# Substitutions in a minibinder against a POU-specific domain-containing protein

The target was a POU-specific domain-containing protein from *Cytobacillus firmus*.

Target sequence, possibly a single domain: MPWITLSTSRRIKYLKNELPKLKKLQSELDHDLFFPQVKTWYMLLRESWERAVEELLLNGVVERFNPSVQTQRLCKIKFTDEIVQLVTEGMTKTSTYVHDESQAIGRIIPSNDEMIEDLNMLEQFSKLFK

Starting binder sequence: DKKYKIEVKEEKDEDGKEITSGTIKKGDKVLLKLTVGEDGKYKIEIQEFEFPYRIKNKEIAKKLMKGMIEMAEEN

This is the structural model for those sequences.
Amino acid sequence: MPWITLSTSRRIKYLKNELPKLKKLQSELDHDLFFPQVKTWYMLLRESWERAVEELLLNGVVERFNPSVQTQRLCKIKFTDEIVQLVTEGMTKTSTYVHDESQAIGRIIPSNDEMIEDLNMLEQFSKLFK
Amino acid sequence: DKKYKIEVKEEKDEDGKEITSGTIKKGDKVLLKLTVGEDGKYKIEIQEFEFPYRIKNKEIAKKLMKGMIEMAEEN
Repeated sequence: MPWITLSTSRRIKYLKNELPKLKKLQSELDHDLFFPQVKTWYMLLRESWERAVEELLLNGVVERFNPSVQTQRLCKIKFTDEIVQLVTEGMTKTSTYVHDESQAIGRIIPSNDEMIEDLNMLEQFSKLFK
Repeated sequence: DKKYKIEVKEEKDEDGKEITSGTIKKGDKVLLKLTVGEDGKYKIEIQEFEFPYRIKNKEIAKKLMKGMIEMAEEN
């Protein structure tokens, strides 16, 4: 299936499966050739945050405005400071690698554990909407 | 224990085109702002991040704006 059609959960799974491949590429490529692979992974993570906001947060808010107790389950998740904080942190972190403003982060390669933690943040966000 | 405020207003963009903006606030903090123009183009901002190209279904934006208007009228 094309990336653009994937749900948040399927994007998370895809990004998890890419991390071992990146670890292998790091041993095979020098820094100048490897860093773009990391940027691509974070670009996809940023797109996954944007998908999550649409799929989980905004859709949940819309359902809250359509009250039919017998035909729909109303989303009980309130728009909270925790939700806003997670979106802000995830978007801020991923934006440091997807240079859309001037001096992103230069060329620092994050650890594999750091990438796992950044992906886990998106997964944590998604679990708030179960 | 502060409640959310929803504010909807009609304004003009830089080009003089009419837009409707809806905001969800908690205290002085704007949590979400939705802007919908006459041509149906829309923009969603959460904090400083804009999401104009990632929301694929403008029906979601229309439903969200309708809900904001209804909740603002209840307050």

All structures and binding effects described here were predicted by computation, and none was measured.

## The fourth and fifth strands and the helix end

Round 1 made Y42L in the binder's fourth strand, and the modelled interface improved. The starting design could not be placed reliably on the target, whereas the variant could, with Leu42 just grazing target Leu58. So light a contact hardly explains the gain; removing the bulky, polar-tipped tyrosine may have let the strand settle. This variant became the parent, the design on which further substitutions were made.

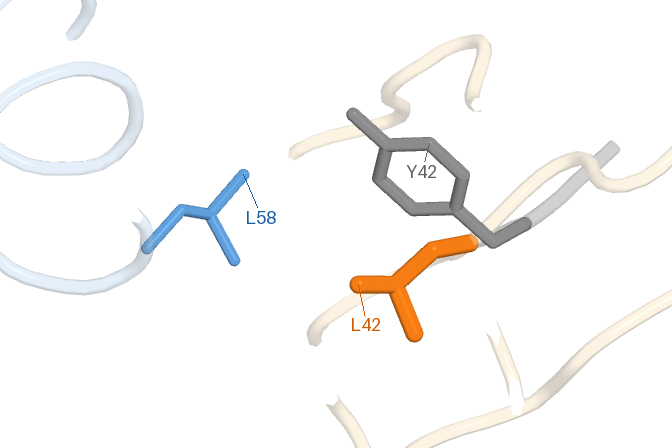
Y42L near target Leu58, with the old side chain in gray, the new one in orange and target residues in blue. These views use one predicted model apiece and draw its polar contacts as dashes; the text counts only contacts that most of the models share.

In round 2, I46T/Q47N/E74D was predicted to be very harmful. Binder Ile46, on the fourth strand, had rested on target Val84 and Val87, and the loop residue Gln47 on target Val84 and Thr88. Glu74, in the binder's helix, had no consistent partner. The variant lacked a reliable placement and was dropped. Shorter or more polar side chains may cover this valine patch poorly, though no substitution was tested alone.

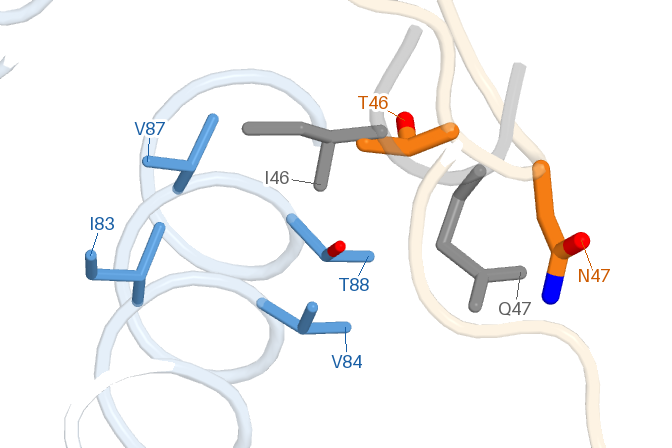
I46T/Q47N overlaid on the parent's pose beside target Val84, Val87 and Thr88.

Round 3 tried I55V in the fifth strand and left predicted affinity about the same. Val55 met target Val69, where Ile55 had made no lasting contact. The binder also shifted, so that its Tyr4, Leu31 and Leu32 left target Thr80 and Leu32 reached target Phe79. Gains and losses may have cancelled, and the parent was kept.

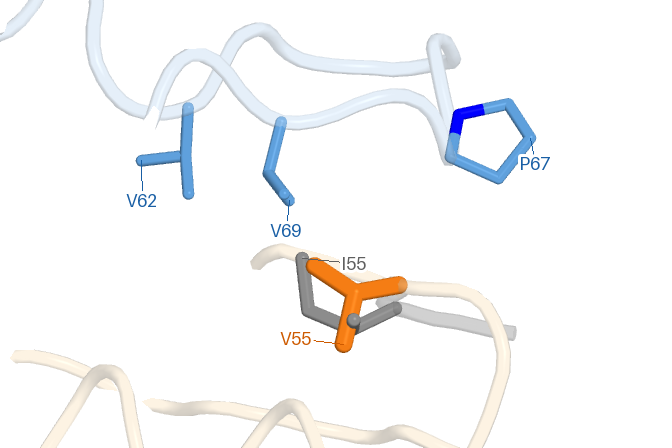
I55V with target Val62, Pro67 and Val69.

L31S/M68L/N75F, in round 4, was expected to reduce affinity sharply. In the parent, third-strand Leu31 lay against target Thr80 and Val84, helix residue Met68 against target Leu57 and Val61, and terminal Asn75 against target Lys78 and Phe79. With all three sites altered, no dependable binding mode remained, and the cause could not be narrowed to one. None was carried forward.

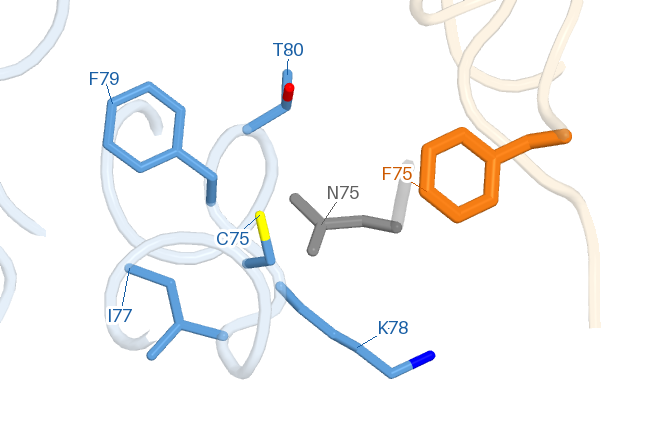
N75F overlaid on the parent's pose near target Ile77, Lys78 and Phe79.

Round 5 introduced I46V/Y53Q, and predicted affinity was lower. Val46 still covered target Val84 and Val87. On the fifth strand, however, Tyr53 had touched target Val53, Glu54 and Leu58 and hydrogen-bonded to the Glu54 backbone, while Gln53 held none of these contacts. Binder Leu31 and Leu32 also lost target Thr80. Losing the broad aromatic ring seems the likelier cause, and the pair was discarded.

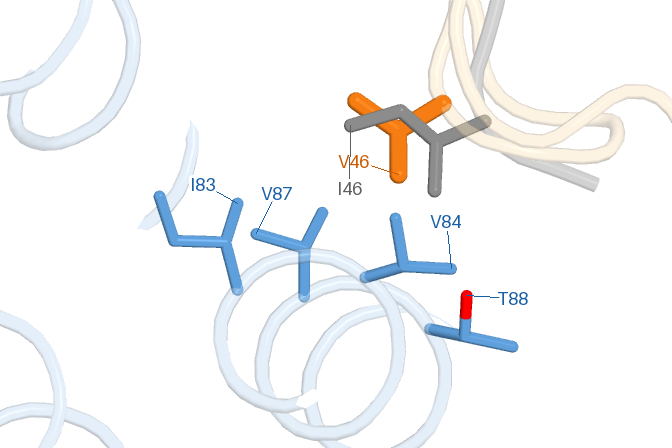
I46V beside target Ile83, Val84, Val87 and Thr88.

## The helix face and the strands near target Phe79

With F49I/M68V/M71L in round 6, the modelled interface deteriorated. Fifth-strand Ile49 kept the phenylalanine's contact with target Met91 and added Thr88. As the binder shifted, its residue 68 moved from target Leu57 and Val61 to Phe79, and its residue 71 from target Val61, Arg64 and Phe79 to Leu74, Cys75 and Ile77. Contacts with target Thr80 were lost too. The new side chains were all hydrophobic, so shape may have been the difficulty. The parent stayed.

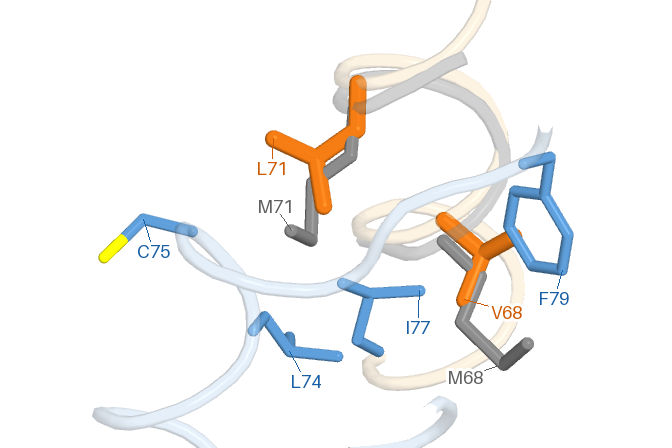
M68V/M71L with target Leu74, Cys75, Ile77 and Phe79.

Round 7 combined I46Y/E70D/M71E, and predicted affinity was far lower. The variant had no trustworthy pose and was set aside. Tyrosine may have been too large for the place Ile46 occupied on target Val84 and Val87. In the helix, E70D shortened a side chain that had lain on target Phe65, and M71E put a negative charge where methionine had met target Val61, Arg64 and Phe79. Any of these could have contributed.

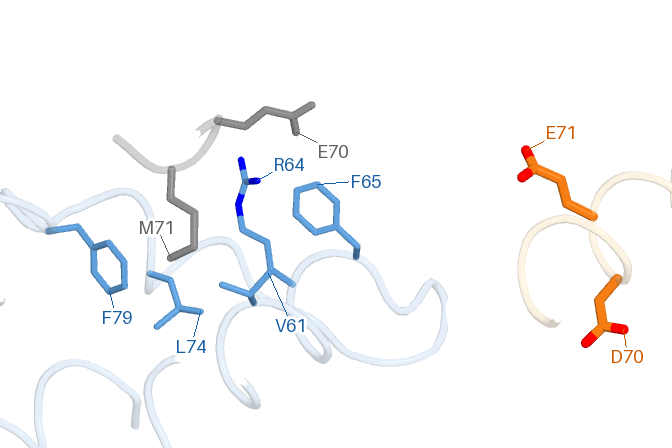
E70D/M71E overlaid on the parent's pose near target Val61, Arg64, Phe65 and Phe79.

In round 8, L32A/I60D/G67A was predicted to be helpful. The binder repositioned: third-strand residue 32 exchanged target Thr80 and Val84 for Phe79, which binder Ile24 now also reached. In the helix, Asp60 brushed target Thr71 where Ile60 had no regular partner, and Ala67 lost the glycine's faint contacts with target Val61 and Phe65. Binder Met71 traded target Arg64 for Cys75, while binder Met68 and Glu70 left target Val61 and Phe65, respectively.

A smaller residue at 32 may have made room for the target's phenyl ring, and alanine generally stabilizes a helix better than glycine. Their separate effects were unknown, and all three substitutions entered the new parent.

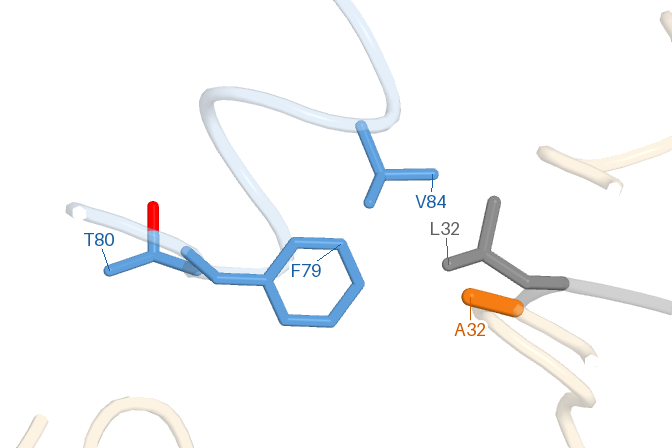
L32A beside target Phe79, Thr80 and Val84.

Round 9 tested K26H/L64E, and the modelled interface deteriorated badly. Second-strand Lys26 had formed a salt bridge with target Asp81, and helix residue Leu64 had sat against target Leu74. Histidine is shorter than lysine and mostly uncharged, while glutamate is costly to bury against a leucine. Either could explain why the variant could no longer be placed with confidence. It was not kept.

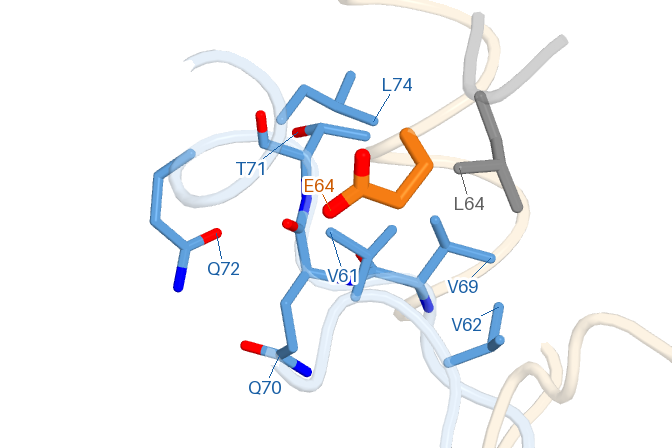
L64E overlaid on the parent's pose among target Val61, Val62, Val69 and Leu74.

M68L alone, in round 10, was expected to reduce affinity. Met68 had no persistent target contact in this parent, and Leu68 only skimmed target Ile77, so the contacts do not explain the loss. A branched side chain may have fitted the helix's surroundings less well than flexible methionine, which was retained.

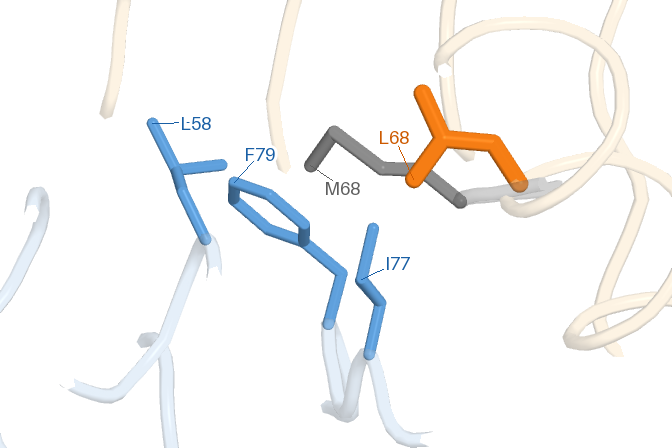
M68L with target Leu58, Ile77 and Phe79.

Round 11 brought Q47R/M71K, and predicted affinity was higher. Arg47 lay on target Val84 and Thr88, as glutamine had. Lys71 kept the methionine's contact with target Cys75, added Ile77 and hydrogen-bonded to the Cys75 backbone. Binder Asn75 gained a hydrogen bond to the backbone of target Phe79, although binder Tyr53 lost target Leu58. Lysine plausibly suits this site because its long carbon chain can pack while its tip donates a hydrogen bond. Neither substitution was isolated, and both passed into the parent.

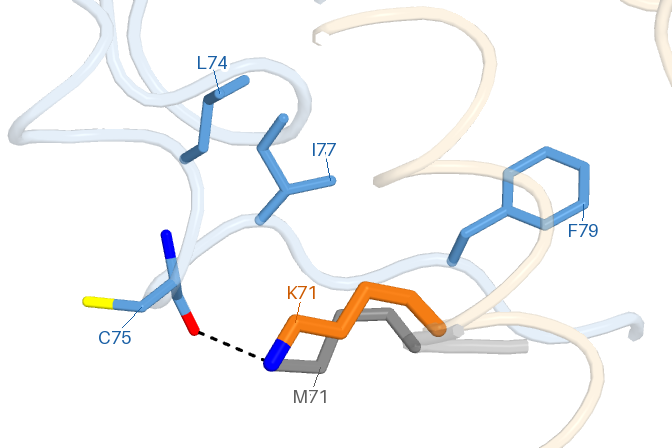
M71K with target Leu74, Cys75, Ile77 and Phe79.

## The third strand beside target Phe79 and Val84

In round 12, L31Q/R54M was expected to enhance affinity. Leu31 had packed against target Val84, whereas Gln31 only lightly touched target Phe79 and Val84. Fifth-strand residue 54 stayed at the fringe of target Asn66 and Pro67. The new contacts arose elsewhere: binder Tyr4 reached target Phe79 and binder Tyr53 regained target Leu58, while binder Asn75 left target Thr80. The benefit may therefore have been indirect. This variant became the parent.

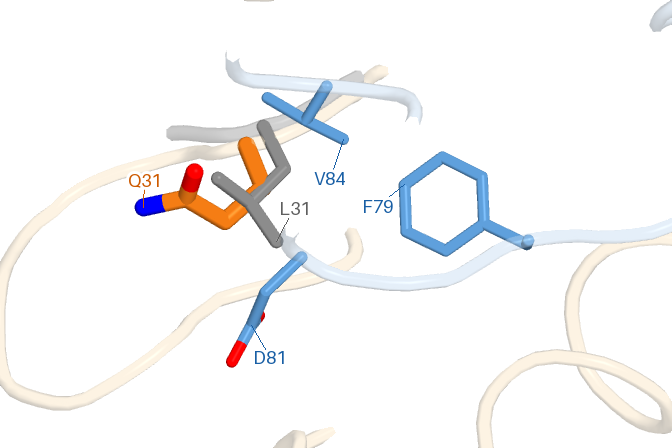
L31Q beside target Phe79, Asp81 and Val84.

Round 13 applied K2S/Q31L/M54R, which was predicted to be strongly harmful. Leu31 pressed on target Phe79 and Val84, residue 54 remained marginal, and residue 2, in the opening loop, had no stable target contact in either form. Binder Tyr4 lost both target Phe79 and its hydrogen bond to target Asp81, and binder Lys26 lost its salt bridge to that aspartate. A replacement bridge from binder Lys29, and a contact between binder Met68 and target Ile77, apparently did not compensate. The parent was unchanged.

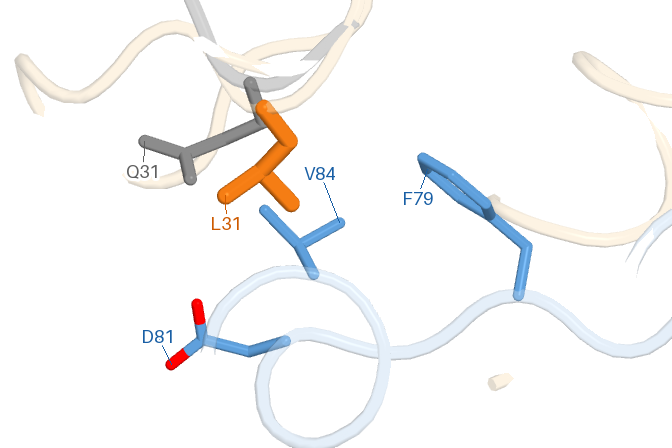
Q31L, from K2S/Q31L/M54R, near target Phe79, Asp81 and Val84.

Round 14 made Q31L by itself, and predicted affinity fell. Leucine sat more firmly on target Val84, yet binder Tyr4, Phe51 and Tyr53 lost target Phe79, Met91 and Leu58, respectively. This comparison isolated a benefit of Gln31, which stayed. It suggests that tighter packing at one position can cost a better fit across the sheet.

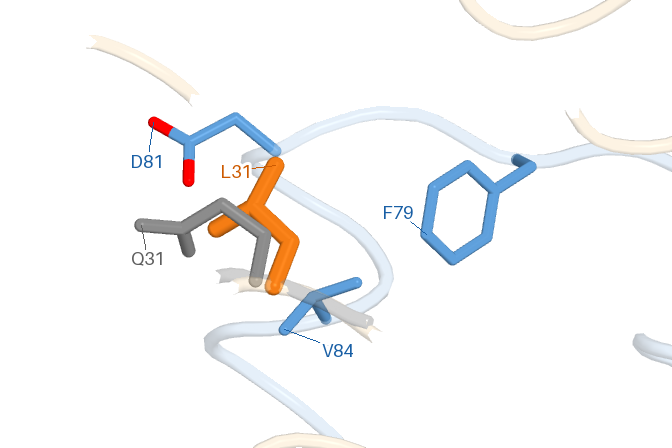
Q31L alone with target Phe79, Asp81 and Val84.

## Aliphatic strand contacts and the helix edge

I55V returned in round 15 and was predicted to be harmless. Both isoleucine and valine reached target Val69, although binder Lys71 lost its packing against target Cys75. As in round 3, the extra carbon of isoleucine seemed to matter little. The parent kept Ile55.

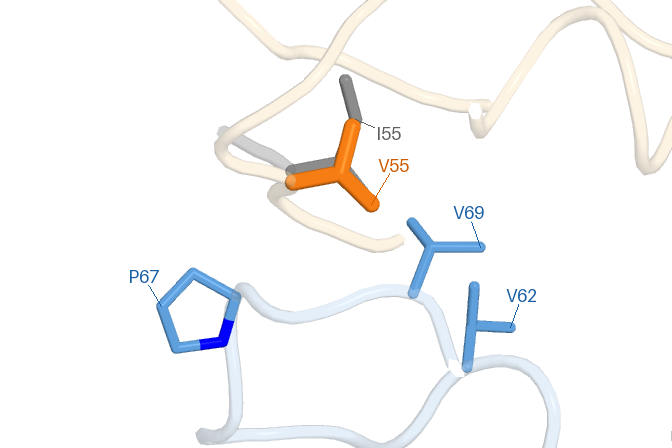
I55V beside target Val62, Pro67 and Val69.

After I44V/K63L in round 16, the modelled interface was about as good as before. Shortening fourth-strand Ile44 loosened its contact with target Leu58, while helix residue 63 only grazed target Thr71 and Leu74 as either lysine or leucine. Binder Leu42 and Met68 gained target Val62 and Leu57, respectively, and binder Asp60 lost target Thr71. These changes may have balanced out, and the pair was not adopted.

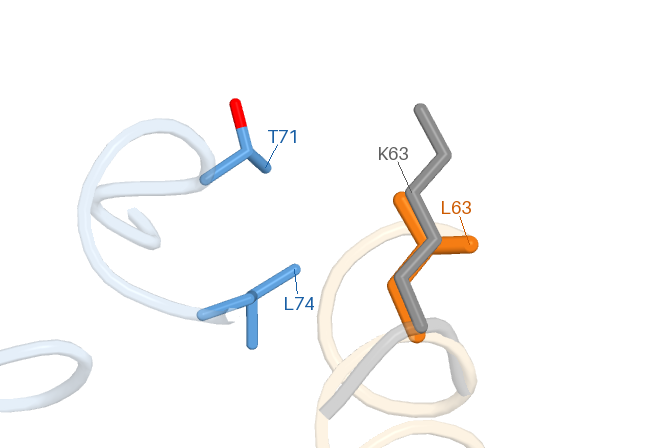
K63L near target Thr71 and Leu74.

Round 17 paired I46V/K63L, with no appreciable change in predicted affinity. Val46 preserved the contacts with target Val84 and Val87, and Leu63, like lysine, stayed at the edge of target Thr71 and Leu74. Tolerance of valine here pointed to Y53Q as the cause of the loss in round 5, although the parents differed. Neither substitution was carried forward.

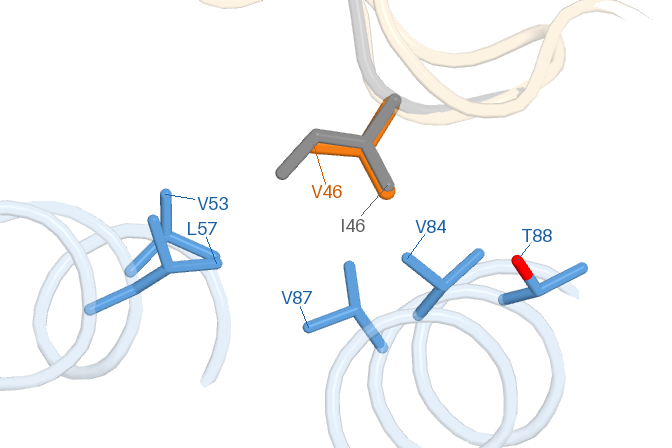
I46V among target Val53, Leu57, Val84, Val87 and Thr88.

## The whole interface

The best design overall came from round 12 and carried L31Q/L32A/Y42L/Q47R/R54M/I60D/G67A/M71K. Its modelled interface was much improved over the start and was predicted with confidence.

Final binder sequence: DKKYKIEVKEEKDEDGKEITSGTIKKGDKVQAKLTVGEDGKLKIEIREFEFPYMIKNKEDAKKLMKAMIEKAEEN

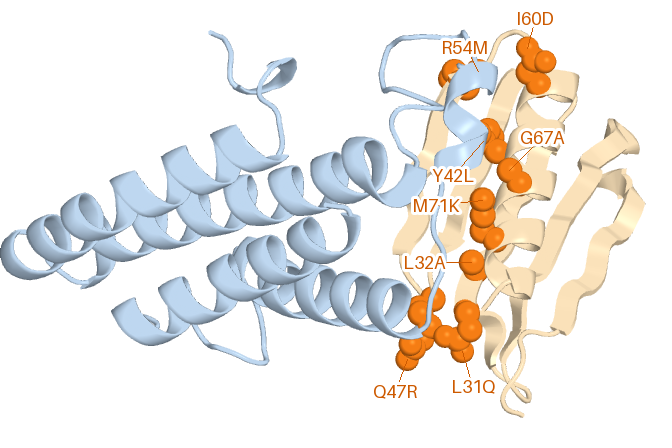
The final complex, with the target in pale blue, the binder in pale orange and side chains that differ from the start as orange spheres.

The predictions favor a binder sheet that covers the target's helices with hydrophobic side chains. Binder position 46 suited isoleucine or valine against target Val84 and Val87. Nearby, binder Phe49 and Phe51 shared target Met91, and binder Tyr53 lay on target Leu58 while hydrogen-bonding to target Glu54. Either isoleucine or valine at binder position 55 served against target Val69.

Around target Phe79, the favored arrangement had a small Ala32 alongside binder Tyr4, Ile24, Met68 and Ala72, with glutamine preferred to leucine at 31. Binder Tyr4 and Lys26 supplied a hydrogen bond and a salt bridge to target Asp81. On the binder's helix, the predictions favor hydrophobic Leu64 against target Val61, Val62 and Leu74, and a long hydrogen-bond donor such as Lys71 at the backbone of target Cys75.

The single substitutions argue against leucine at binder positions 31 and 68. Less certainly, because these came in combinations, the predictions also favor keeping Tyr53 and Lys26, avoiding threonine or tyrosine at 46, and keeping negative charge away from 64 and 71.